# Shaping a minibinder against 4-oxalocrotonate tautomerase

The target was 4-oxalocrotonate tautomerase from Burkholderiales, possibly a single domain of the protein. The site considered here was largely helical, with small and nonpolar side chains lying among charged ones.

Target sequence: MPYLEILASPAPAARKRTAVQALTRSLVEHFGVSPQTVTVFFVATREDDYAHAGQLGETTVGQRVFAKLHAYPRHLTQRRAVVAAMTPVLAACFCTSPANVAIYFLDRARDEVAHGGTLVCDEPLTCPVTP

Starting minibinder, 72 residues: SETEELIDKVSDIILNLKVLEIYLKFARNKSEGKDRERFNRLAERVKEAEKIMAEVKKELEEILREERARSQ

Here is the predicted structure of the unmutated complex.
């Protein structure tokens, strides 16, 4: 289930391809999920799609990268490991400082996720594994 | 420009080195004894290569800045 939304200015497809390998591996290693359950969206933002401190656009401090990670709940230790692994990858992918990378953890309950028309909370328990 | 393309290639190299460093740390974490130390040392060497490539990128960016000033 882990679902990663990355809001950032455009980056070359080759760099995104490389980054997604490390981002996926980080979730496999630290969140204990199968790589087949990891989805990543790169949502390109233009300068006028971003505002901070009441000012539209990003002009002088470098590219901002915001990552939203939707996943079932994890321990703080696991979150620390993901932050440490993903931050430098995202910074390098978008040619910015690690200080410009923000990662938000959005804990999802099983009644907040549906696949193929079925809520996760309604799936049979005969093969239950947290993705 | 050729300089812009070189900067892009160096940026790709830096990203790949950071990814390699991460994978070496994963291998280290799954290893014990001598192998653990060997993977850790390799990750440190890759990190040093990142620093070298960052310096190369900085110099290319300076070259580009000077090229643009000359074309004014």

All structures and binding outcomes below were computed, and none was tested by experiment. Each step introduced one or more mutations into the parent sequence, meaning the best design up to that point. The starting binder could not be placed on the target with confidence.

## The binder's first helix

Step 1 changed leucine 15 to glutamate, isoleucine 22 to alanine and lysine 30 to methionine, and predicted binding worsened. Two branched hydrophobic side chains were removed, but neither design had a reliable pose, so contacts could not explain the result. The starting sequence was kept.

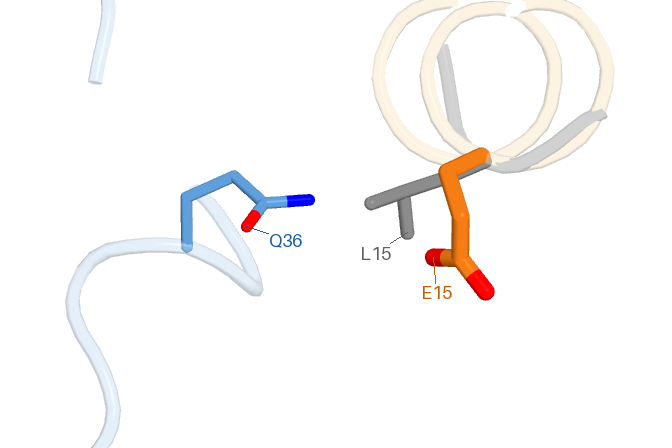
Leucine 15 to glutamate near target Gln36, with the old binder laid onto the new pose; close-ups show old side chains in gray, new ones in orange and target residues in blue. Only one of the repeated predictions is pictured each time, with dashes for its possible hydrogen bonds; some don't hold up in repeat predictions, and the text doesn't count them.

The step 2 variant, with serine 11 to lysine, valine 19 to alanine and phenylalanine 26 to leucine, showed a loss in computed affinity. Its placement was also uncertain, leaving the loss unexplained, and it was discarded.

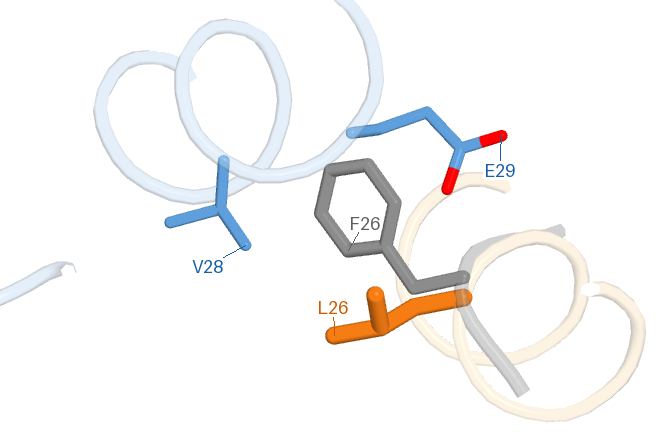
Phenylalanine 26 to leucine near target Val28 and Glu29, with the old binder laid onto the new pose.

In step 3, isoleucine 22 to leucine was predicted to strengthen binding greatly. A well-defined complex appeared, with binder Leu22 resting against target Ala85. Isoleucine and leucine are isomers, but leucine branches one carbon farther from the backbone, so the benefit probably came from shape, perhaps helped by leucine's greater preference for helices. This variant became the parent sequence.

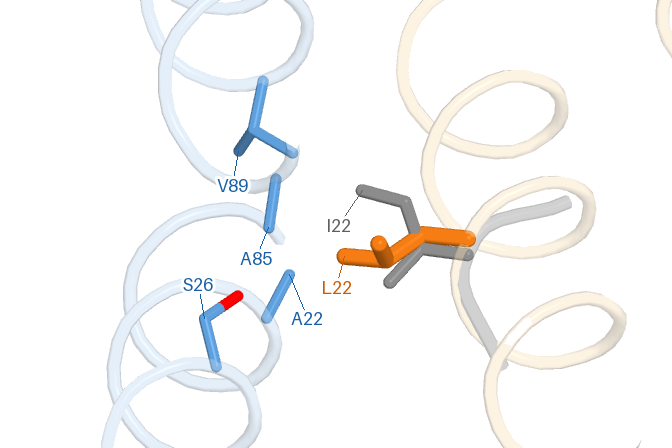
Isoleucine 22 to leucine among target Ala22, Ser26, Ala85 and Val89.

With asparagine 16 to lysine in step 4, affinity was expected to hold steady. Both side chains only grazed target Thr18, suggesting a peripheral position. The mutation was not adopted at this step.

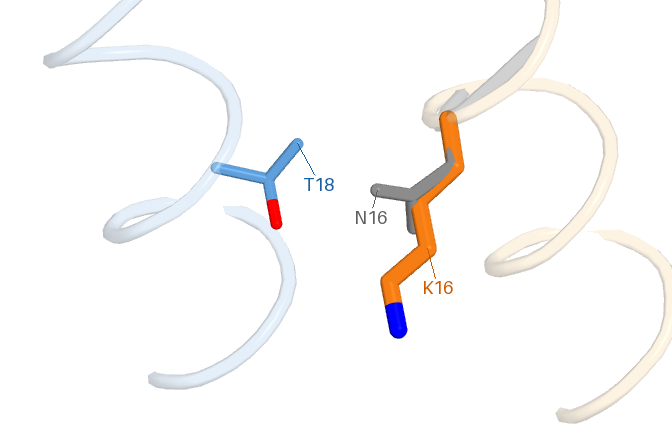
Asparagine 16 to lysine beside target Thr18.

## Around target Arg25 and Arg15

Step 5 combined asparagine 16 to leucine, phenylalanine 26 to aspartate and lysine 57 to isoleucine, and the computed verdict was much weaker binding. No reliable pose remained. Binder Phe26 had lain against target Arg25, Glu29 and His30, whereas the other two positions had scarcely reached the target. Replacing that ring with an acid near Glu29 was a plausible cause, though it was not tested alone.

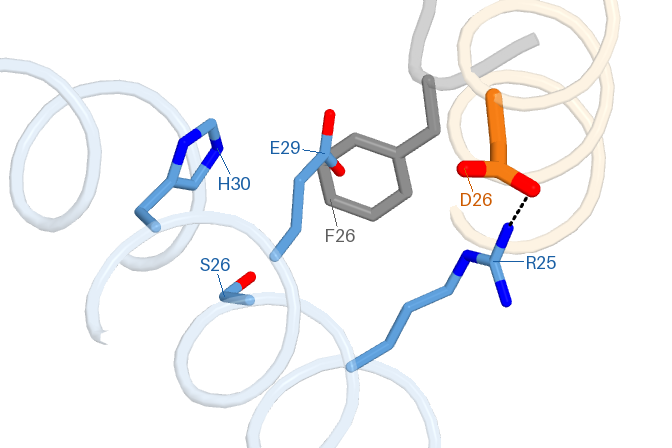
Phenylalanine 26 to aspartate with target Arg25, Ser26, Glu29 and His30.

The step 6 variant, tyrosine 23 to arginine, showed a large loss in predicted affinity. The tyrosine had covered target Ala22 and Arg25. The arginine still touched Arg25 but brought a positive charge close to it. Repulsion probably contributed, even though binder Lys30 no longer sat near that residue and binder Val19 gained contact with target Thr18.

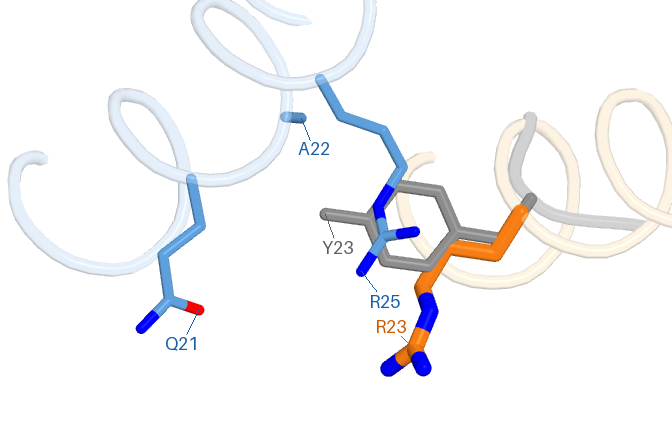
Tyrosine 23 to arginine with target Gln21, Ala22 and Arg25.

In step 7, aspartate 12 to methionine, tyrosine 23 to serine and phenylalanine 26 to histidine were together predicted to weaken binding sharply. The binder lost its defined placement. A salt bridge to target Arg15 and two large rings beside target Arg25 had been replaced at once, so their effects could not be separated.

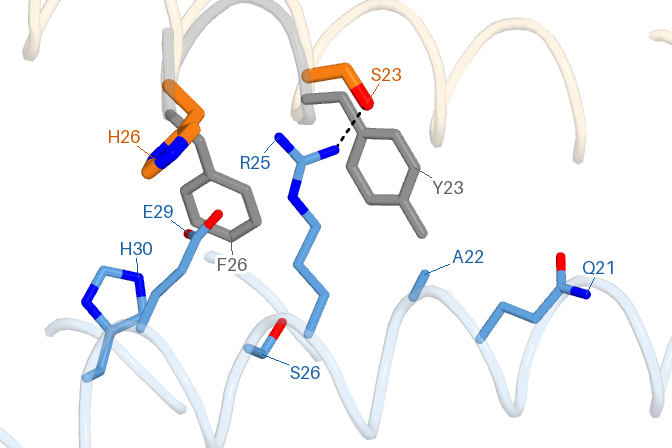
Phenylalanine 26 to histidine and tyrosine 23 to serine near target Ala22, Arg25, Glu29 and His30.

A binder carrying serine 11 to glutamine and tyrosine 23 to phenylalanine, as in step 8, was expected to bind more tightly. Serine had hardly reached target Arg15 and Cys95; the longer glutamine packed against both and hydrogen-bonded to the backbone of target Ala92. Binder Phe23 preserved the ring's contacts with target Ala22 and Arg25, while binder Val19 met target Thr18. Neither mutation was isolated, and both entered the parent sequence.

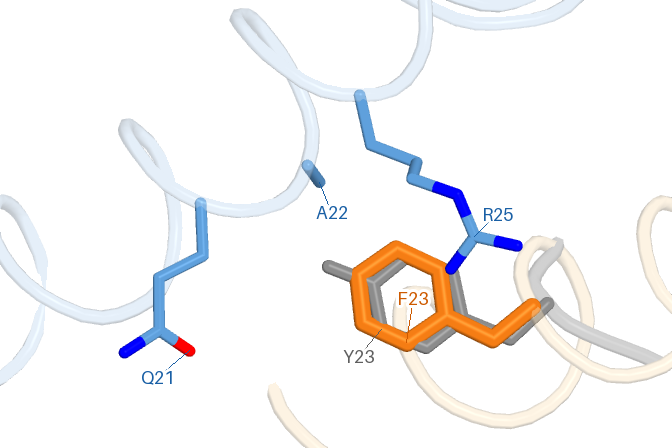
Tyrosine 23 to phenylalanine with target Gln21, Ala22 and Arg25.

Step 9 changed aspartate 8 to glutamate, aspartate 12 to leucine and phenylalanine 23 to aspartate, and predicted binding stayed about level. Binder Glu8 maintained a salt bridge to target Arg15, while position 12 traded its own for packing against target Ala14 and Arg15. Position 23 made the opposite trade, pairing with the charge of target Arg25, and binder Val19 left target Thr18. Gains and losses may have cancelled. The parent sequence was retained.

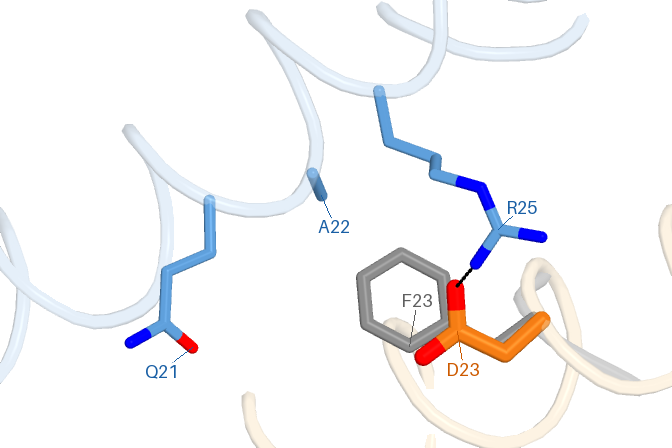
Phenylalanine 23 to aspartate with target Gln21, Ala22 and Arg25.

## The nonpolar center and the His30 edge of the site

The step 10 variant, with aspartate 12 to leucine, isoleucine 14 to tyrosine and leucine 15 to glutamate, suffered a large loss in computed affinity. It had no dependable pose. Binder Ile14 had only brushed target Ala92, but Leu15 had nestled among target Arg15, Thr18, Val89, Ala92 and Cys93. Burying a carboxylate in that largely uncharged patch was probably costly, although the other mutations could have contributed.

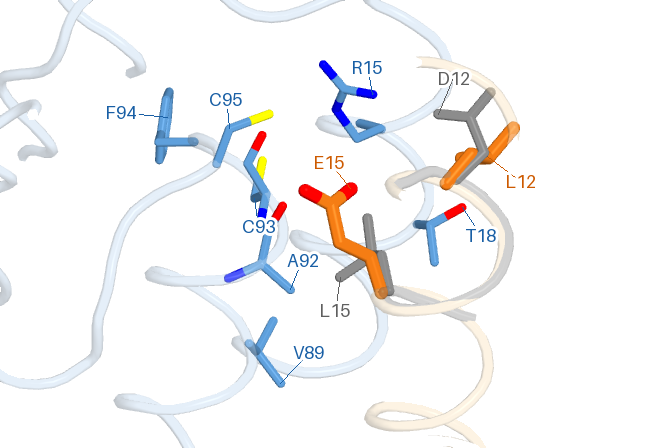
Leucine 15 to glutamate and aspartate 12 to leucine, laid onto the earlier pose near target Arg15, Thr18, Val89, Ala92 and Cys93.

In step 11, aspartate 12 to leucine, asparagine 16 to lysine and phenylalanine 26 to tyrosine were predicted to strengthen binding. Binder Tyr26 kept the ring against target Arg25, Ser26, Glu29 and His30 and added a hydrogen bond to His30. Binder Leu12 replaced a salt bridge with packing against target Ala14 and Arg15, whose long side chain offers nonpolar surface as well as charge. Binder Lys16 merely grazed target Thr18, and binder Val19 lost its contact there. The new bond and packing may both have helped, and all three mutations were carried forward.

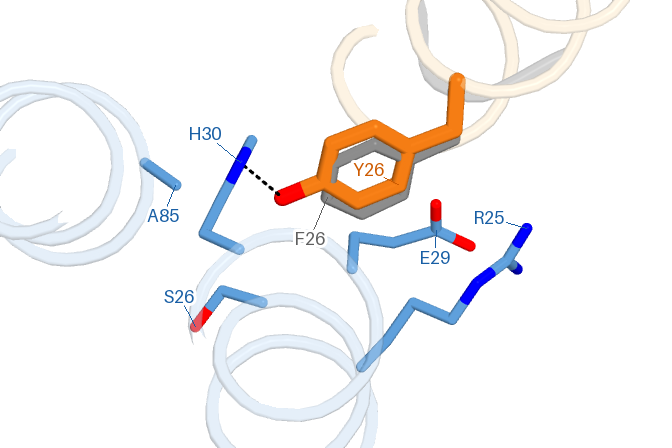
Phenylalanine 26 to tyrosine with target Arg25, Ser26, Glu29, His30 and Ala85.

With aspartate 8 to tyrosine, leucine 15 to tyrosine and tyrosine 26 to arginine in step 12, affinity was expected to fall steeply. The complex could no longer be modelled reliably. Crowding at binder position 15, loss of the acid facing target Arg15 and a new positive charge near target Arg25 were all possible causes.

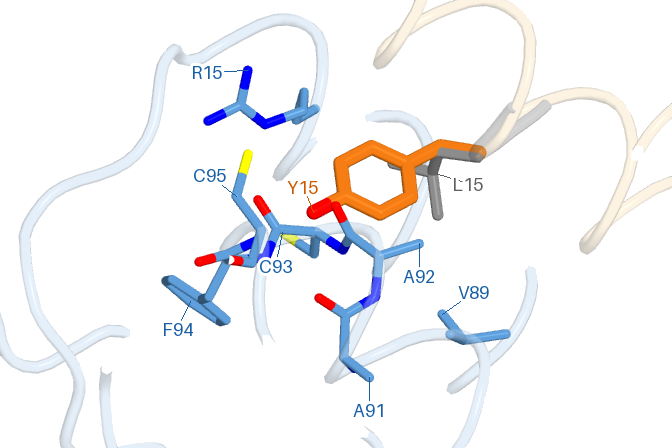
Leucine 15 to tyrosine, laid onto the earlier pose near target Arg15, Val89, Ala92 and Cys93.

Step 13 changed leucine 22 to phenylalanine, and predicted binding became much worse. The ring retained leucine's contacts with target Ala22 and Ala85 and also reached Arg25 and Ser26. However, binder Phe23 lost target Ala22, binder Tyr26 lost target Ser26, and the bridge from binder Asp8 to target Arg15 broke. The larger residue apparently gained its contacts by displacing other parts of the helix.

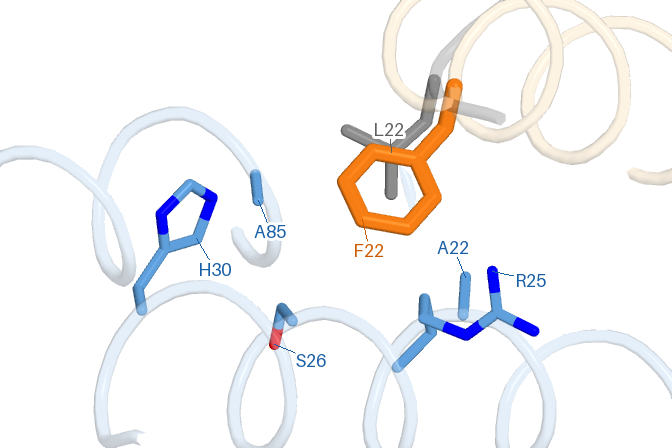
Leucine 22 to phenylalanine among target Ala22, Arg25, Ser26, His30 and Ala85.

The step 14 variant, with leucine 12 to tyrosine and tyrosine 26 to serine, showed a large drop in modelled affinity. Binder Tyr12 still lay against target Ala14 and Arg15. Binder Ser26 hydrogen-bonded to target Glu29, but the ring's broad packing and its bond to target His30 were gone, as was the salt bridge from binder Lys30 to Glu29. The contacts pointed toward position 26 without proving it responsible.

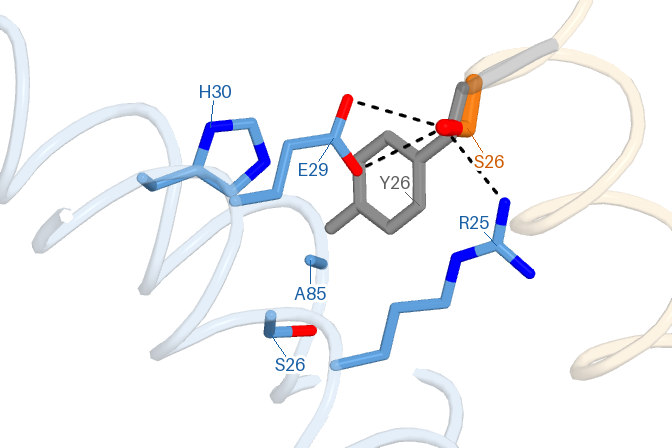
Tyrosine 26 to serine with target Arg25, Ser26, Glu29, His30 and Ala85.

## Along the target from Ala85 to Cys95

In step 15, lysine 18 to glutamate was predicted to weaken binding greatly. Lysine had rested against target Pro88 and Ala92, which the shorter glutamate only skimmed, and binder Asp8 lost its bridge to target Arg15. The lysine's hydrocarbon chain probably served as a packing surface, though the charge reversal may also have mattered.

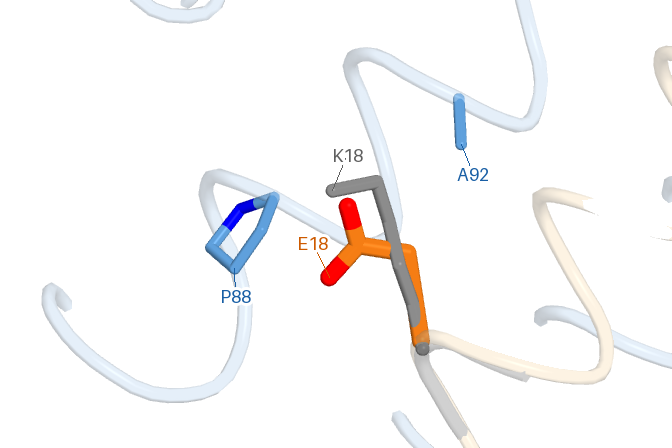
Lysine 18 to glutamate beside target Pro88 and Ala92.

A binder carrying glutamine 11 to phenylalanine, leucine 15 to lysine and valine 19 to alanine, as in step 16, was expected to bind far more weakly. Its placement became uncertain. The mutations removed a hydrogen-bonding amide, shortened the side chain facing target Ala22 and again put a charge at binder position 15. As in step 10, that charge was a likely but unisolated cause.

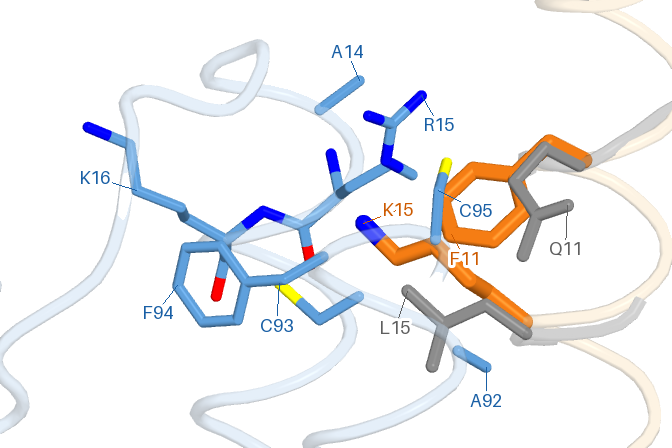
Leucine 15 to lysine and glutamine 11 to phenylalanine, laid onto the earlier pose near target Arg15, Ala92, Cys93 and Cys95.

Step 17 changed glutamine 11 to aspartate, and the computed verdict was little change in binding. Aspartate kept contact with target Cys95 but lost the packing against target Arg15 and the backbone bond to target Ala92. Binder Asp8 also lost its salt bridge. These interactions were apparently dispensable, or offset in a way the contacts did not reveal. The parent sequence kept glutamine.

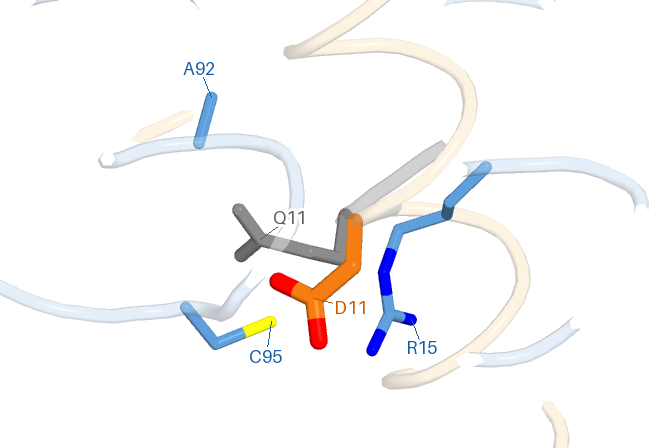
Glutamine 11 to aspartate with target Arg15, Ala92 and Cys95.

The step 18 variant, with aspartate 8 to threonine and leucine 22 to glutamate, showed a large loss in predicted affinity. No trustworthy pose emerged. Since step 17 had tolerated losing the bridge from binder Asp8, the likelier problem was a carboxylate facing the methyl groups of target Ala22 and Ala85.

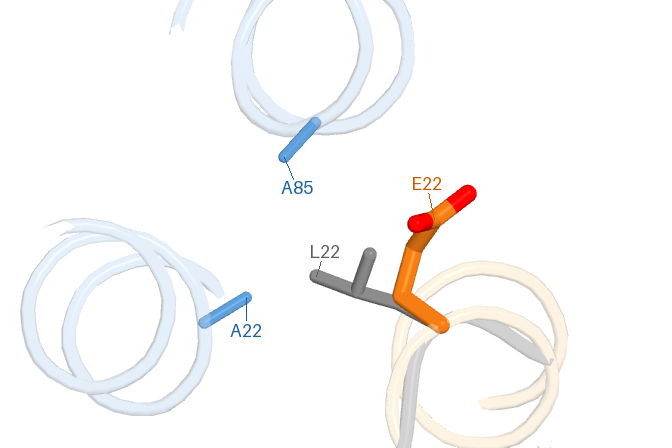
Leucine 22 to glutamate, laid onto the earlier pose near target Ala22 and Ala85.

In step 19, aspartate 8 to alanine and glutamine 11 to phenylalanine were predicted to weaken binding severely. Binder Ala8 made no consistent contact, and Phe11 packed only against target Cys95, leaving neither position engaged with target Arg15 or Ala92. Unlike in step 17, binder Lys18 also lost target Pro88, so the bulky ring may have disturbed neighboring packing. The variant was discarded.

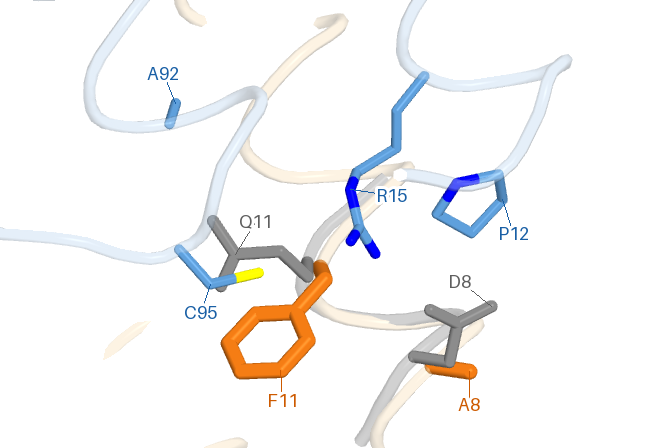
Glutamine 11 to phenylalanine and aspartate 8 to alanine near target Pro12, Arg15, Ala92 and Cys95.

## The interface as a whole

The best design came from step 11. It differed from the start by carrying Gln11, Leu12, Lys16, Leu22, Phe23 and Tyr26, and it had a confidently modelled interface and far better predicted binding.

Final sequence: SETEELIDKVQLIILKLKVLELFLKYARNKSEGKDRERFNRLAERVKEAEKIMAEVKKELEEILREERARSQ

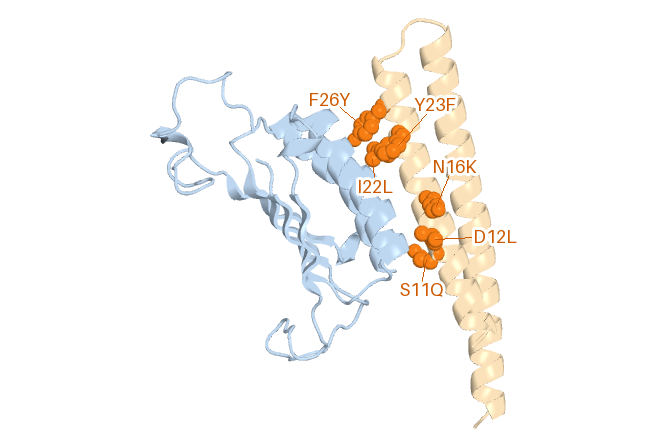
The final complex, with the target in pale blue, the binder in pale orange and side chains that differ from the start as orange spheres.

The predictions favored a single binder helix presenting a closely fitted nonpolar face. Binder Leu22, against target Ala22 and Ala85, had the clearest support, since both isoleucine and phenylalanine fared far worse. Binder Lys18 supplied a long side chain across target Pro88 and Ala92. Binder Leu15 occupied the patch around target Val89, and binder Val19 met target Ala22, although both were changed only in combinations.

Beside this core, the favored design placed binder Phe23 against target Arg25 and binder Tyr26 where it could both pack and hydrogen-bond to target His30, with binder Lys30 pairing with target Glu29. At the other end, binder Asp8, Gln11 and Leu12 surrounded target Arg15 and allowed some variation, as did peripheral position 16.

The predictions argued against arginine at binder position 23, glutamate at 18 and extra bulk at 22. Less directly, they disfavored charge at 15 or 22, large rings at 11 or 15, and small or charged replacements for the ring at 26.